Client: The target is a DUF3077 domain-containing protein: MNQLRLRVAIASRWRISPANCGDVFAAPNQRCQSMTDNTTADTDNEQQRLADLAEIGDVDLSQFVPGTFGCHEAMHTASLMLDMTDDHLLQHPAILADPEFYRLAGNVHEALFALYQAIGEKHLAD

The starting design is a 74-residue minibinder: MSEEYKKKRKEHLERKYKEKAEEKKEYEEDFEELKNADPDSADSKFILAGLQNMISLYDLVLEYNASSIKSLDQ

Backbone model:
């Protein structure tokens, strides 16, 4: 059996086309227009990201770029979290009973869906 | 909680359970196929570890859904 073709076939089988993922993010020109001077929240988040990156040490990040199985793992973990949020948080009686909790749970779901789509758009690009 | 609501929610969760069990099975089949064909190369070891991580995550999801279904039978 051709092991290279098998590994590629497995990795390719778990891709999802951007059209099947629903909405995609806005075009770069719209993003640039809305984000030219946004520095404070992005700076804090970027500092935390870099600290977290330093903590993991000598991980081979080339195994986690879009198109790899490492990235597939991240994308489909997000998909499973979407399912759990939809099935168990948005349908939880405690969440349904409180308009603020339901709104907040909806925002969590929307953000997680945006993450899933962002990963999928890059992972499934040619 | 009404009996009609419990029935509809149980049917929904049973459908999701079956769907996730089928997805887990596909990962398990890919794991066994790669393990039997090429278990020792660095690329294969990385993919096998990722497949195992996905299988383990599906097990947690299936266990939680099964517990939720059982609680609706009360």
């Amino acid at each position: 059996m051709n092991q290279l073709r098998l590994r590629v076939a497995i990795a390719s089988r778990w891709r999802i086309s951007p059209a099947n993922c629903g909405d995609v993010f806005a075009a770069p020109n719209q993003r640039c227009q809305s984000m030219t001077d946004n520095t404070t929240a992005d700076t804090d988040n970027e500092q935390q990201r870099l600290a977290d990156l330093a903590e993991i040490g000598d991980v081979d990040l080339s195994q986690f770029v879009p198109g790899t199985f490492g990235c597939h793992e991240a994308m489909h973990t997000a998909s499973l979290m979407l399912d759990m949020t939809d099935d168990h948080l948005l349908q939880h009686p405690a969440i349904l009973a409180d308009p603020e909790f339901y709104r907040l749970a909806g925002n969590v779901h929307e953000a997680l869906f945006a993450l899933y789509q962002a990963i999928g758009e890059k992972h499934l690009a040619d | 909680m009404s009996e009609e609501y419990k029935k509809k929610r149980k049917e929904h969760l049973e459908r999701k359970y079956k769907e996730k069990a089928e997805e887990k099975k596909e990962y398990e089949e890919d794991f066994e196929e790669l393990k039997n064909a090429d278990p020792d190369s660095a690329d294969s070891k990385f993919i096998l570890a990722g497949l195992q991580n996905m299988i383990s995550l599906y097990d947690l999801v299936l266990e939680y859904n099964a517990s939720s279904i059982k609680s609706l039978d009360q």

Where do they meet?

Consultant: Two binder helices cover a mostly helical site. The target offers basic Arg7 and Arg13, aromatic Trp14 and Phe69, and a stretch running from His76 past Leu80 to Asp83, Asp87 and His88. All structures and outcomes here are predictions, with no experiment behind them.

Client: Each trial changes the incumbent, the best binder so far. Trial 1 is L34K/L57F. Binder Leu34 rests on target Leu6 and Ile10, and Leu57 on target Thr77 and Leu80. Is complex formation favoured or disfavoured?

Consultant: Disfavoured in the prediction, so the starting design stays. No reliable pose emerges. Lysine may suit a hydrophobic patch poorly, or phenylalanine may crowd its neighbours.

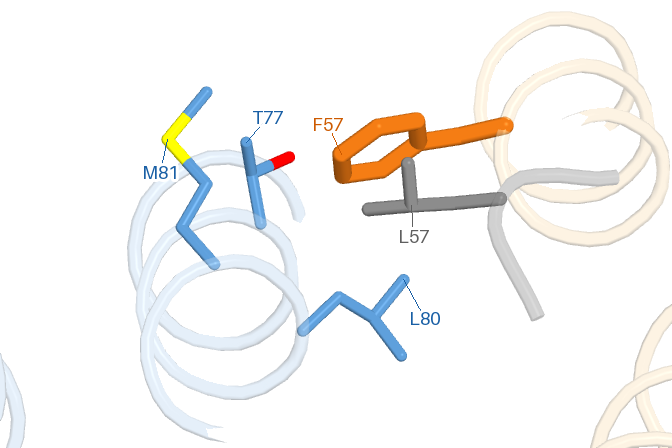
L57F beside target Thr77 and Leu80, with the old side chain gray, the new one orange and target residues blue. These views use one predicted model apiece and draw its polar contacts as dashes; the discussion ignores those that don't recur across predictions.

Client: Trial 2 is M54N/Y58L. Met54 touches target Glu73 and His76, and Tyr58 target Leu80. Would I regret ordering it?

Consultant: Not really; predicted binding is about unchanged, and the incumbent stays. Asn54 hydrogen-bonds to target His76, while Leu58 lies against that histidine and target Leu80. The new contacts may simply offset the lost bulk.

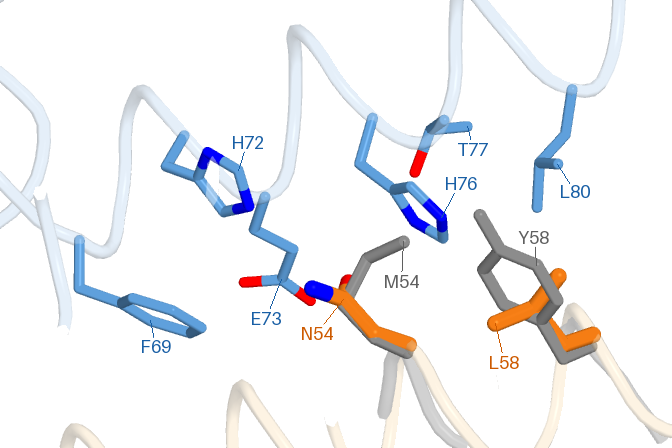
M54N/Y58L near target Glu73, His76 and Leu80.

Client: Trial 3 is K20R/L34A/S44N/I47V. Lys20 pairs with target Asp83, Leu34 covers target Leu6 and Ile10, Ser44 hydrogen-bonds to target Arg7, and Ile47 meets target Arg7 and Phe69. Could this weaken the interaction?

Consultant: Yes, it is predicted to, and the changes are dropped. The binder's placement becomes uncertain. Shrinking two hydrophobic side chains could leave gaps, though neither change is tested alone.

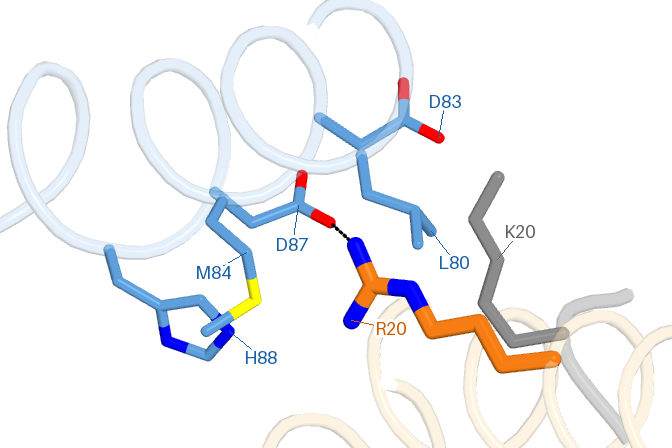
K20R with target Leu80 and Asp83.

Client: Trial 4 is H12F/K20E/Y64F/N65R. His12 hydrogen-bonds to target Asp87, Lys20 pairs with target Asp83, and Tyr64 and Asn65 both contact target His88. How is the bound state affected?

Consultant: It is destabilised in the model, with no dependable pose, so the incumbent stands. Phe12 cannot keep histidine's hydrogen bond, and Glu20 would bring negative charge towards target Asp83; either could contribute.

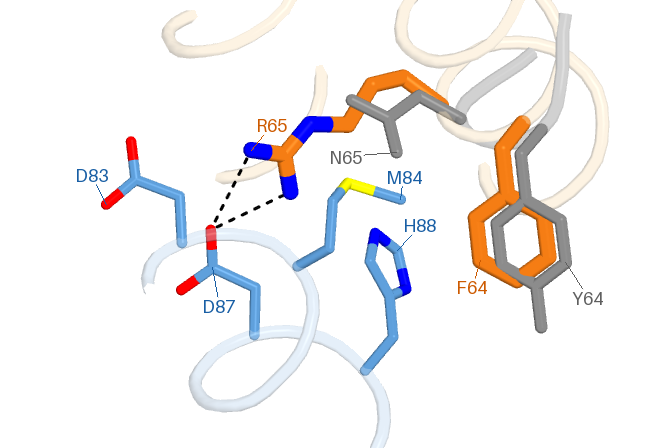
Y64F/N65R beside target Met84, Asp87 and His88.

Client: Trial 5 is G50L/Y64Q. Gly50 only grazes target Phe69 and Glu73, while Tyr64 leans on target Met84 and His88. Does this favour or disfavour the complex?

Consultant: Neither, by prediction, so it isn't kept. Leu50 fills space against target Phe69 and Glu73, and Gln64 retains tyrosine's partners. Packing lost elsewhere, including binder Lys16 against target Asp87, may cancel any gain.

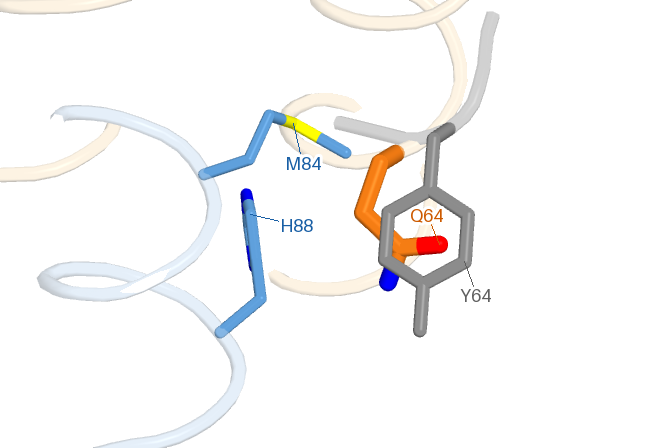
Y64Q next to target Met84 and His88.

Client: Trial 6 is Y27L/I47L. Tyr27 lies against target Trp14 and hydrogen-bonds to target His72; Ile47 touches target Arg7 and Phe69. Is this an order I'd regret?

Consultant: Probably; predicted binding gets worse, and the incumbent remains. There is no trustworthy pose to inspect. Leu27 lacks tyrosine's ring and hydroxyl, a plausible cost, but the altered branching at 47 could also matter.

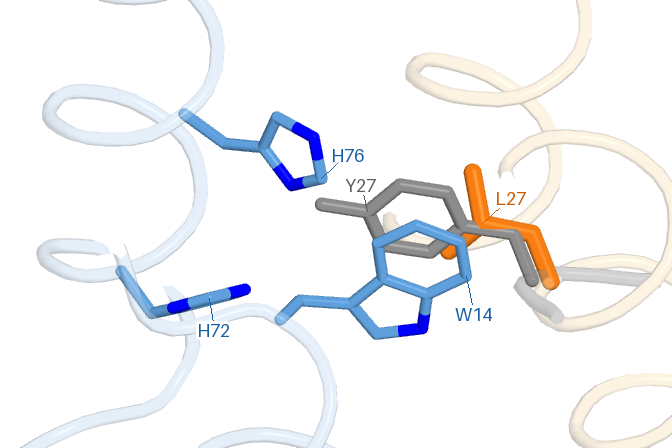
Y27L among target Trp14, His72 and His76.

Client: Trial 7 is E23I/F46S. Glu23 scarcely reaches target Trp14, and Phe46 sits against target Gln63, Phe64 and Gly70. Could the interaction suffer?

Consultant: Unlikely; it is expected to stay similar, leaving the incumbent in place. Ile23 now presses against target Trp14, while Ser46 keeps only target Gln63. Packing gained in one place may balance packing lost in another.

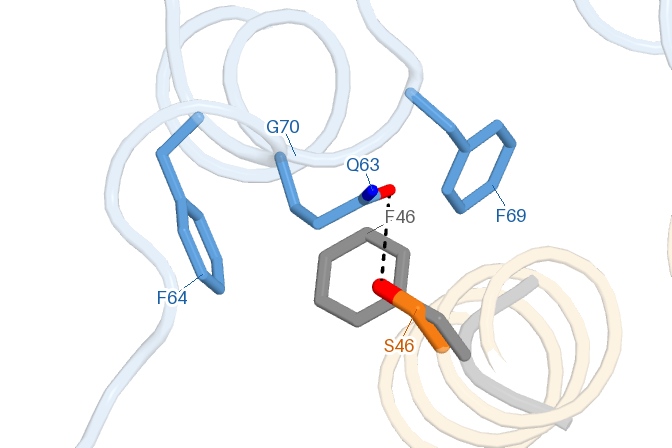
F46S with target Gln63, Phe64 and Gly70.

Client: Trial 8 is K20N/E23W/V61M/N65M. Lys20 pairs with target Asp83, Glu23 brushes target Trp14, Val61 touches target Met84, and Asn65 hydrogen-bonds to target His88. What happens to the bound state?

Consultant: It is predicted to be destabilised, and nothing carries forward. Without a settled pose, I can only suggest that giving up polar contacts while adding bulk spoils the fit.

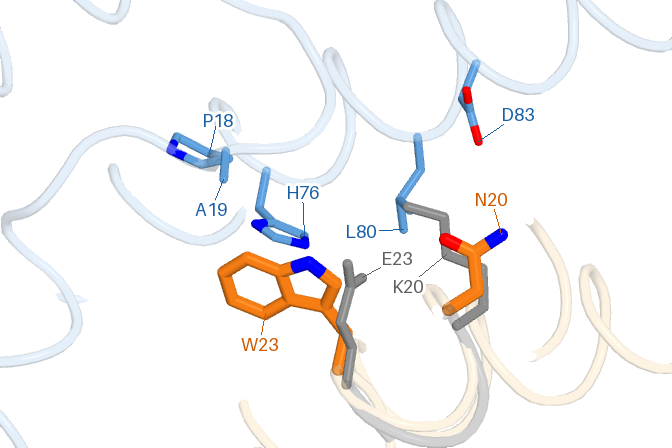
E23W/K20N near target Pro18, Ala19, His76 and Asp83.

Client: Trial 9 is K16R/N65K. Lys16 forms a salt bridge with target Asp83 and touches target Asp87; Asn65 hydrogen-bonds to target His88. Is complex formation favoured or disfavoured?

Consultant: Favoured in the prediction, making this the incumbent. Arg16 bridges to target Asp83, Asp86 and Asp87. Lys65 keeps the hydrogen bond and adds bridges to target Asp83 and Asp87. Positive charge from both helices probably complements this acidic patch, though the two contributions can't be separated.

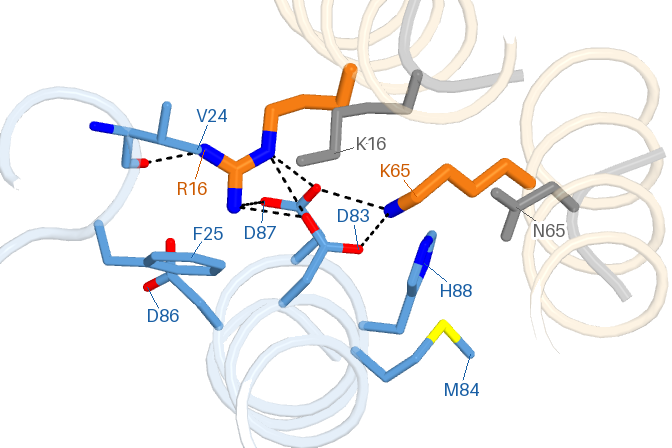
K16R/N65K beside target Asp83, Asp86, Asp87 and His88.

Client: Trial 10 is R16Q/V61M. Arg16 engages those aspartates, and Val61 touches target Met84. Would I regret ordering this one?

Consultant: Probably; predicted binding gets far worse, so it is discarded. No convincing pose remains. Neutral glutamine cannot replace arginine's salt bridges, and the longer Met61 may add crowding.

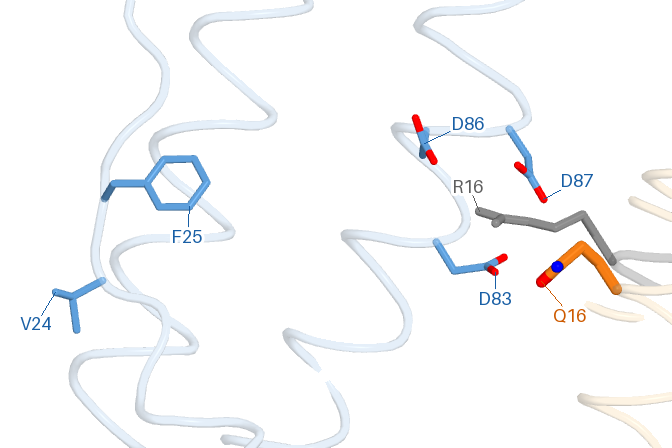
R16Q with target Asp83, Asp86 and Asp87.

Client: Trial 11 is R9E/K20Y. Arg9 hydrogen-bonds to the backbone of target Asp87, and Lys20 now rests against target Asp83. Could this weaken binding?

Consultant: Yes, greatly, according to the model; the incumbent holds. Glu9 hardly reaches target Asp87. Tyr20 touches target Leu80 and hydrogen-bonds to target Asp83, but binder Arg16 loses its bridges to target Asp86 and Asp87. Charge repulsion or the bulky ring may be disturbing that network.

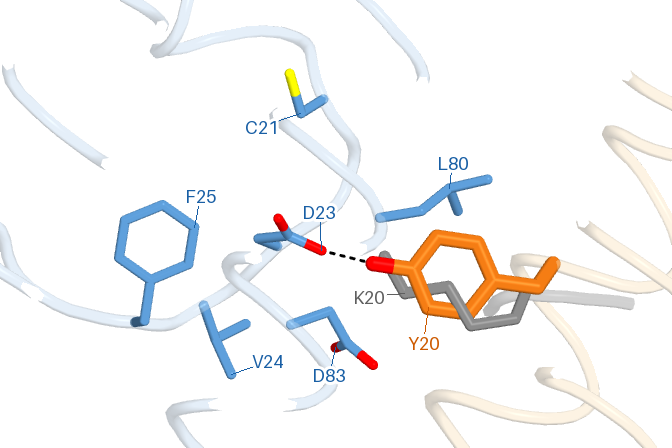
K20Y near target Val24, Phe25, Leu80 and Asp83.

Client: Trial 12 is K20H/E33Q/Y58D/Y64A. Lys20 touches target Asp83, Glu33 target Leu6, Tyr58 target Leu80, and Tyr64 target Met84 and His88. How would you characterise the impact on the bound state?

Consultant: It is stabilised in the prediction, and all four changes enter the incumbent. His20 meets target Asn20, Gln33 makes little contact, and Ala64 keeps tyrosine's partners. Asp58 and binder Glu23 both hydrogen-bond to target His76, with Glu23 also reaching the backbone of target Ala19. Carboxylates around that histidine may explain the gain, but no change is isolated.

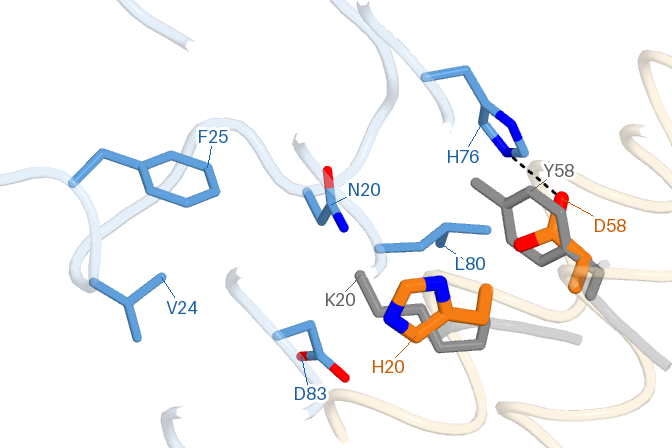
K20H/Y58D with target Asn20, His76, Leu80 and Asp83.

Client: Trial 13 is E23Q/E26S/K65L/S68D. Glu23 bonds to target Ala19 and His76, Glu26 pairs with target Arg13, Lys65 bridges target Asp83 and Asp87, and Ser68 hydrogen-bonds to target His88. Is the complex favoured or disfavoured?

Consultant: Strongly disfavoured, as modelled, so the incumbent stays. Gln23 keeps only the histidine bond, Ser26 has no stable partner, and Leu65 loses the salt bridges. Asp68 still bonds to target His88. Removing a positive charge and adding a negative one near the acidic patch plausibly hurts.

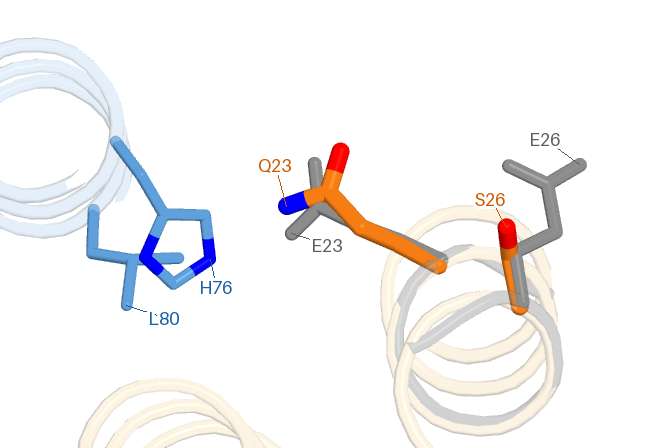
E23Q/E26S near target His76 and Leu80, with the old binder overlaid on the new pose.

Client: Trial 14 is E23Q/E26R/D30N/L34F. Glu23 bonds to target Ala19 and His76, Glu26 and Asp30 pair with target Arg13, and Leu34 now touches target Arg7. Would I regret that order?

Consultant: Probably; computed binding is far worse, and it is set aside. The binder shifts: Gln23 merely skims target His76, Arg26 finds no lasting partner, Asn30 only hydrogen-bonds to target Arg13, and Phe34 meets target Leu6. Losing both acids facing that arginine is a likely contributor.

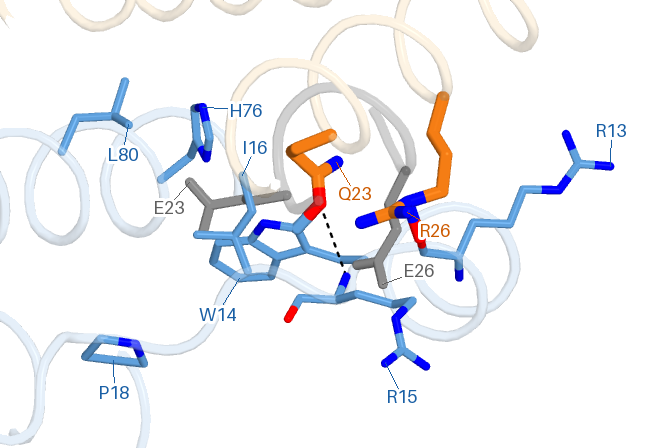
E23Q/E26R beside target Arg13, Trp14 and His76.

Client: Trial 15 is R16A/D43E/G50I/L51I. Arg16 pairs with target Asp83, Asp43 with target Arg7, Gly50 grazes target Phe69 and Glu73, and Leu51 rests on target Phe69. Could the interaction weaken?

Consultant: Yes, a large weakening is predicted, so the incumbent remains. Ala16 and Glu43 lose the salt bridges, and binder Glu23 loses its hydrogen bonds. Both isoleucines reach target Trp14, but that packing apparently cannot repay the polar losses.

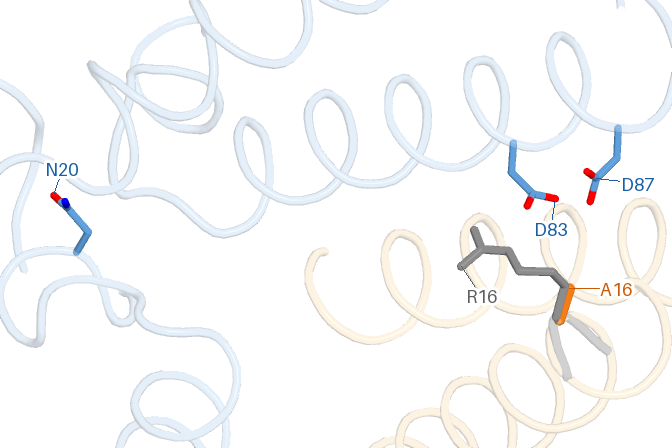
R16A with target Asn20, Asp83 and Asp87.

Client: Trial 16 is L13M/R16K. Leu13 touches target Asp87, while Arg16 touches target Asn20 and pairs with target Asp83. What is the impact on the bound state?

Consultant: It is predicted to be stabilised, and this becomes the incumbent. Met13 spans target Asp87 and His88, and Lys16 bridges target Asp83 and Asp87. Methionine's reach and the restored bridge may both help. Since arginine and lysine each appear in an improvement, position 16 seems to need positive charge more than one particular shape.

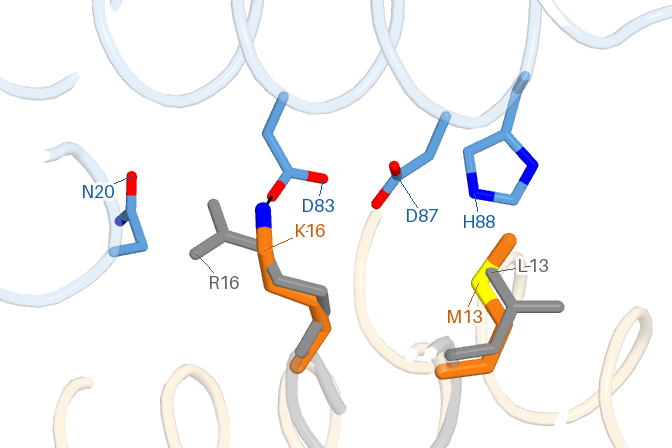
L13M/R16K beside target Asp83, Asp87 and His88.

Client: Which design is best overall?

Consultant: That one, with predicted binding far better than at the start. It carries L13M/K20H/E33Q/Y58D/Y64A/N65K, with position 16 back at lysine: MSEEYKKKRKEHMERKYKEHAEEKKEYEEDFEQLKNADPDSADSKFILAGLQNMISLDDLVLEAKASSIKSLDQ

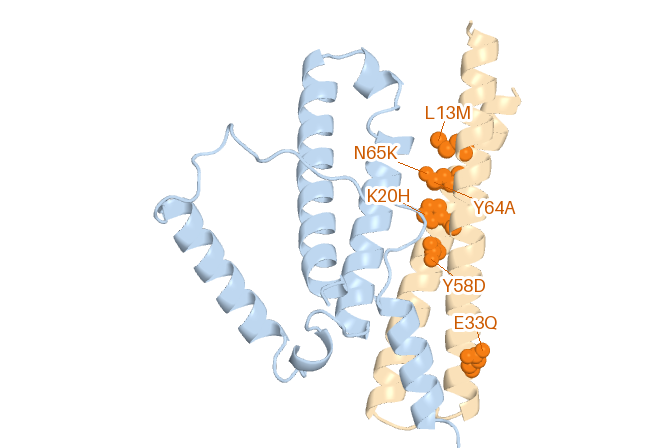
The whole final complex, with the target pale blue, the binder pale orange and side chains that differ from the start as orange spheres.

Client: So what does this target want from a binder?

Consultant: The predictions favour long, positive side chains at binder positions 16 and 65, facing target Asp83 and Asp87, supported by hydrogen bonds from binder Arg9, His12 and His20 and packing from Met13. Elsewhere they favour acids: Glu23 and Asp58 at target His76, Asp30 at target Arg13, and Asp38 at target Arg7.

Hydrophobic binder residues Phe46, Ile47, Leu51 and Met54 gather around target Phe69, although 46 and 54 accept polar replacements in paired changes. Tyr27 offers a hydroxyl to target His72, Val61 covers target Leu80 and Met84, and alanine suffices at 64.

The predictions argue against neutralising 16 or 65, placing acids near the target's aspartates, removing the acids facing target Arg13, or trading salt bridges for hydrophobic bulk. Designs replacing binder Tyr27, Leu34 or Ile47 also fare worse. Every trial combines changes, so each preference remains an inference.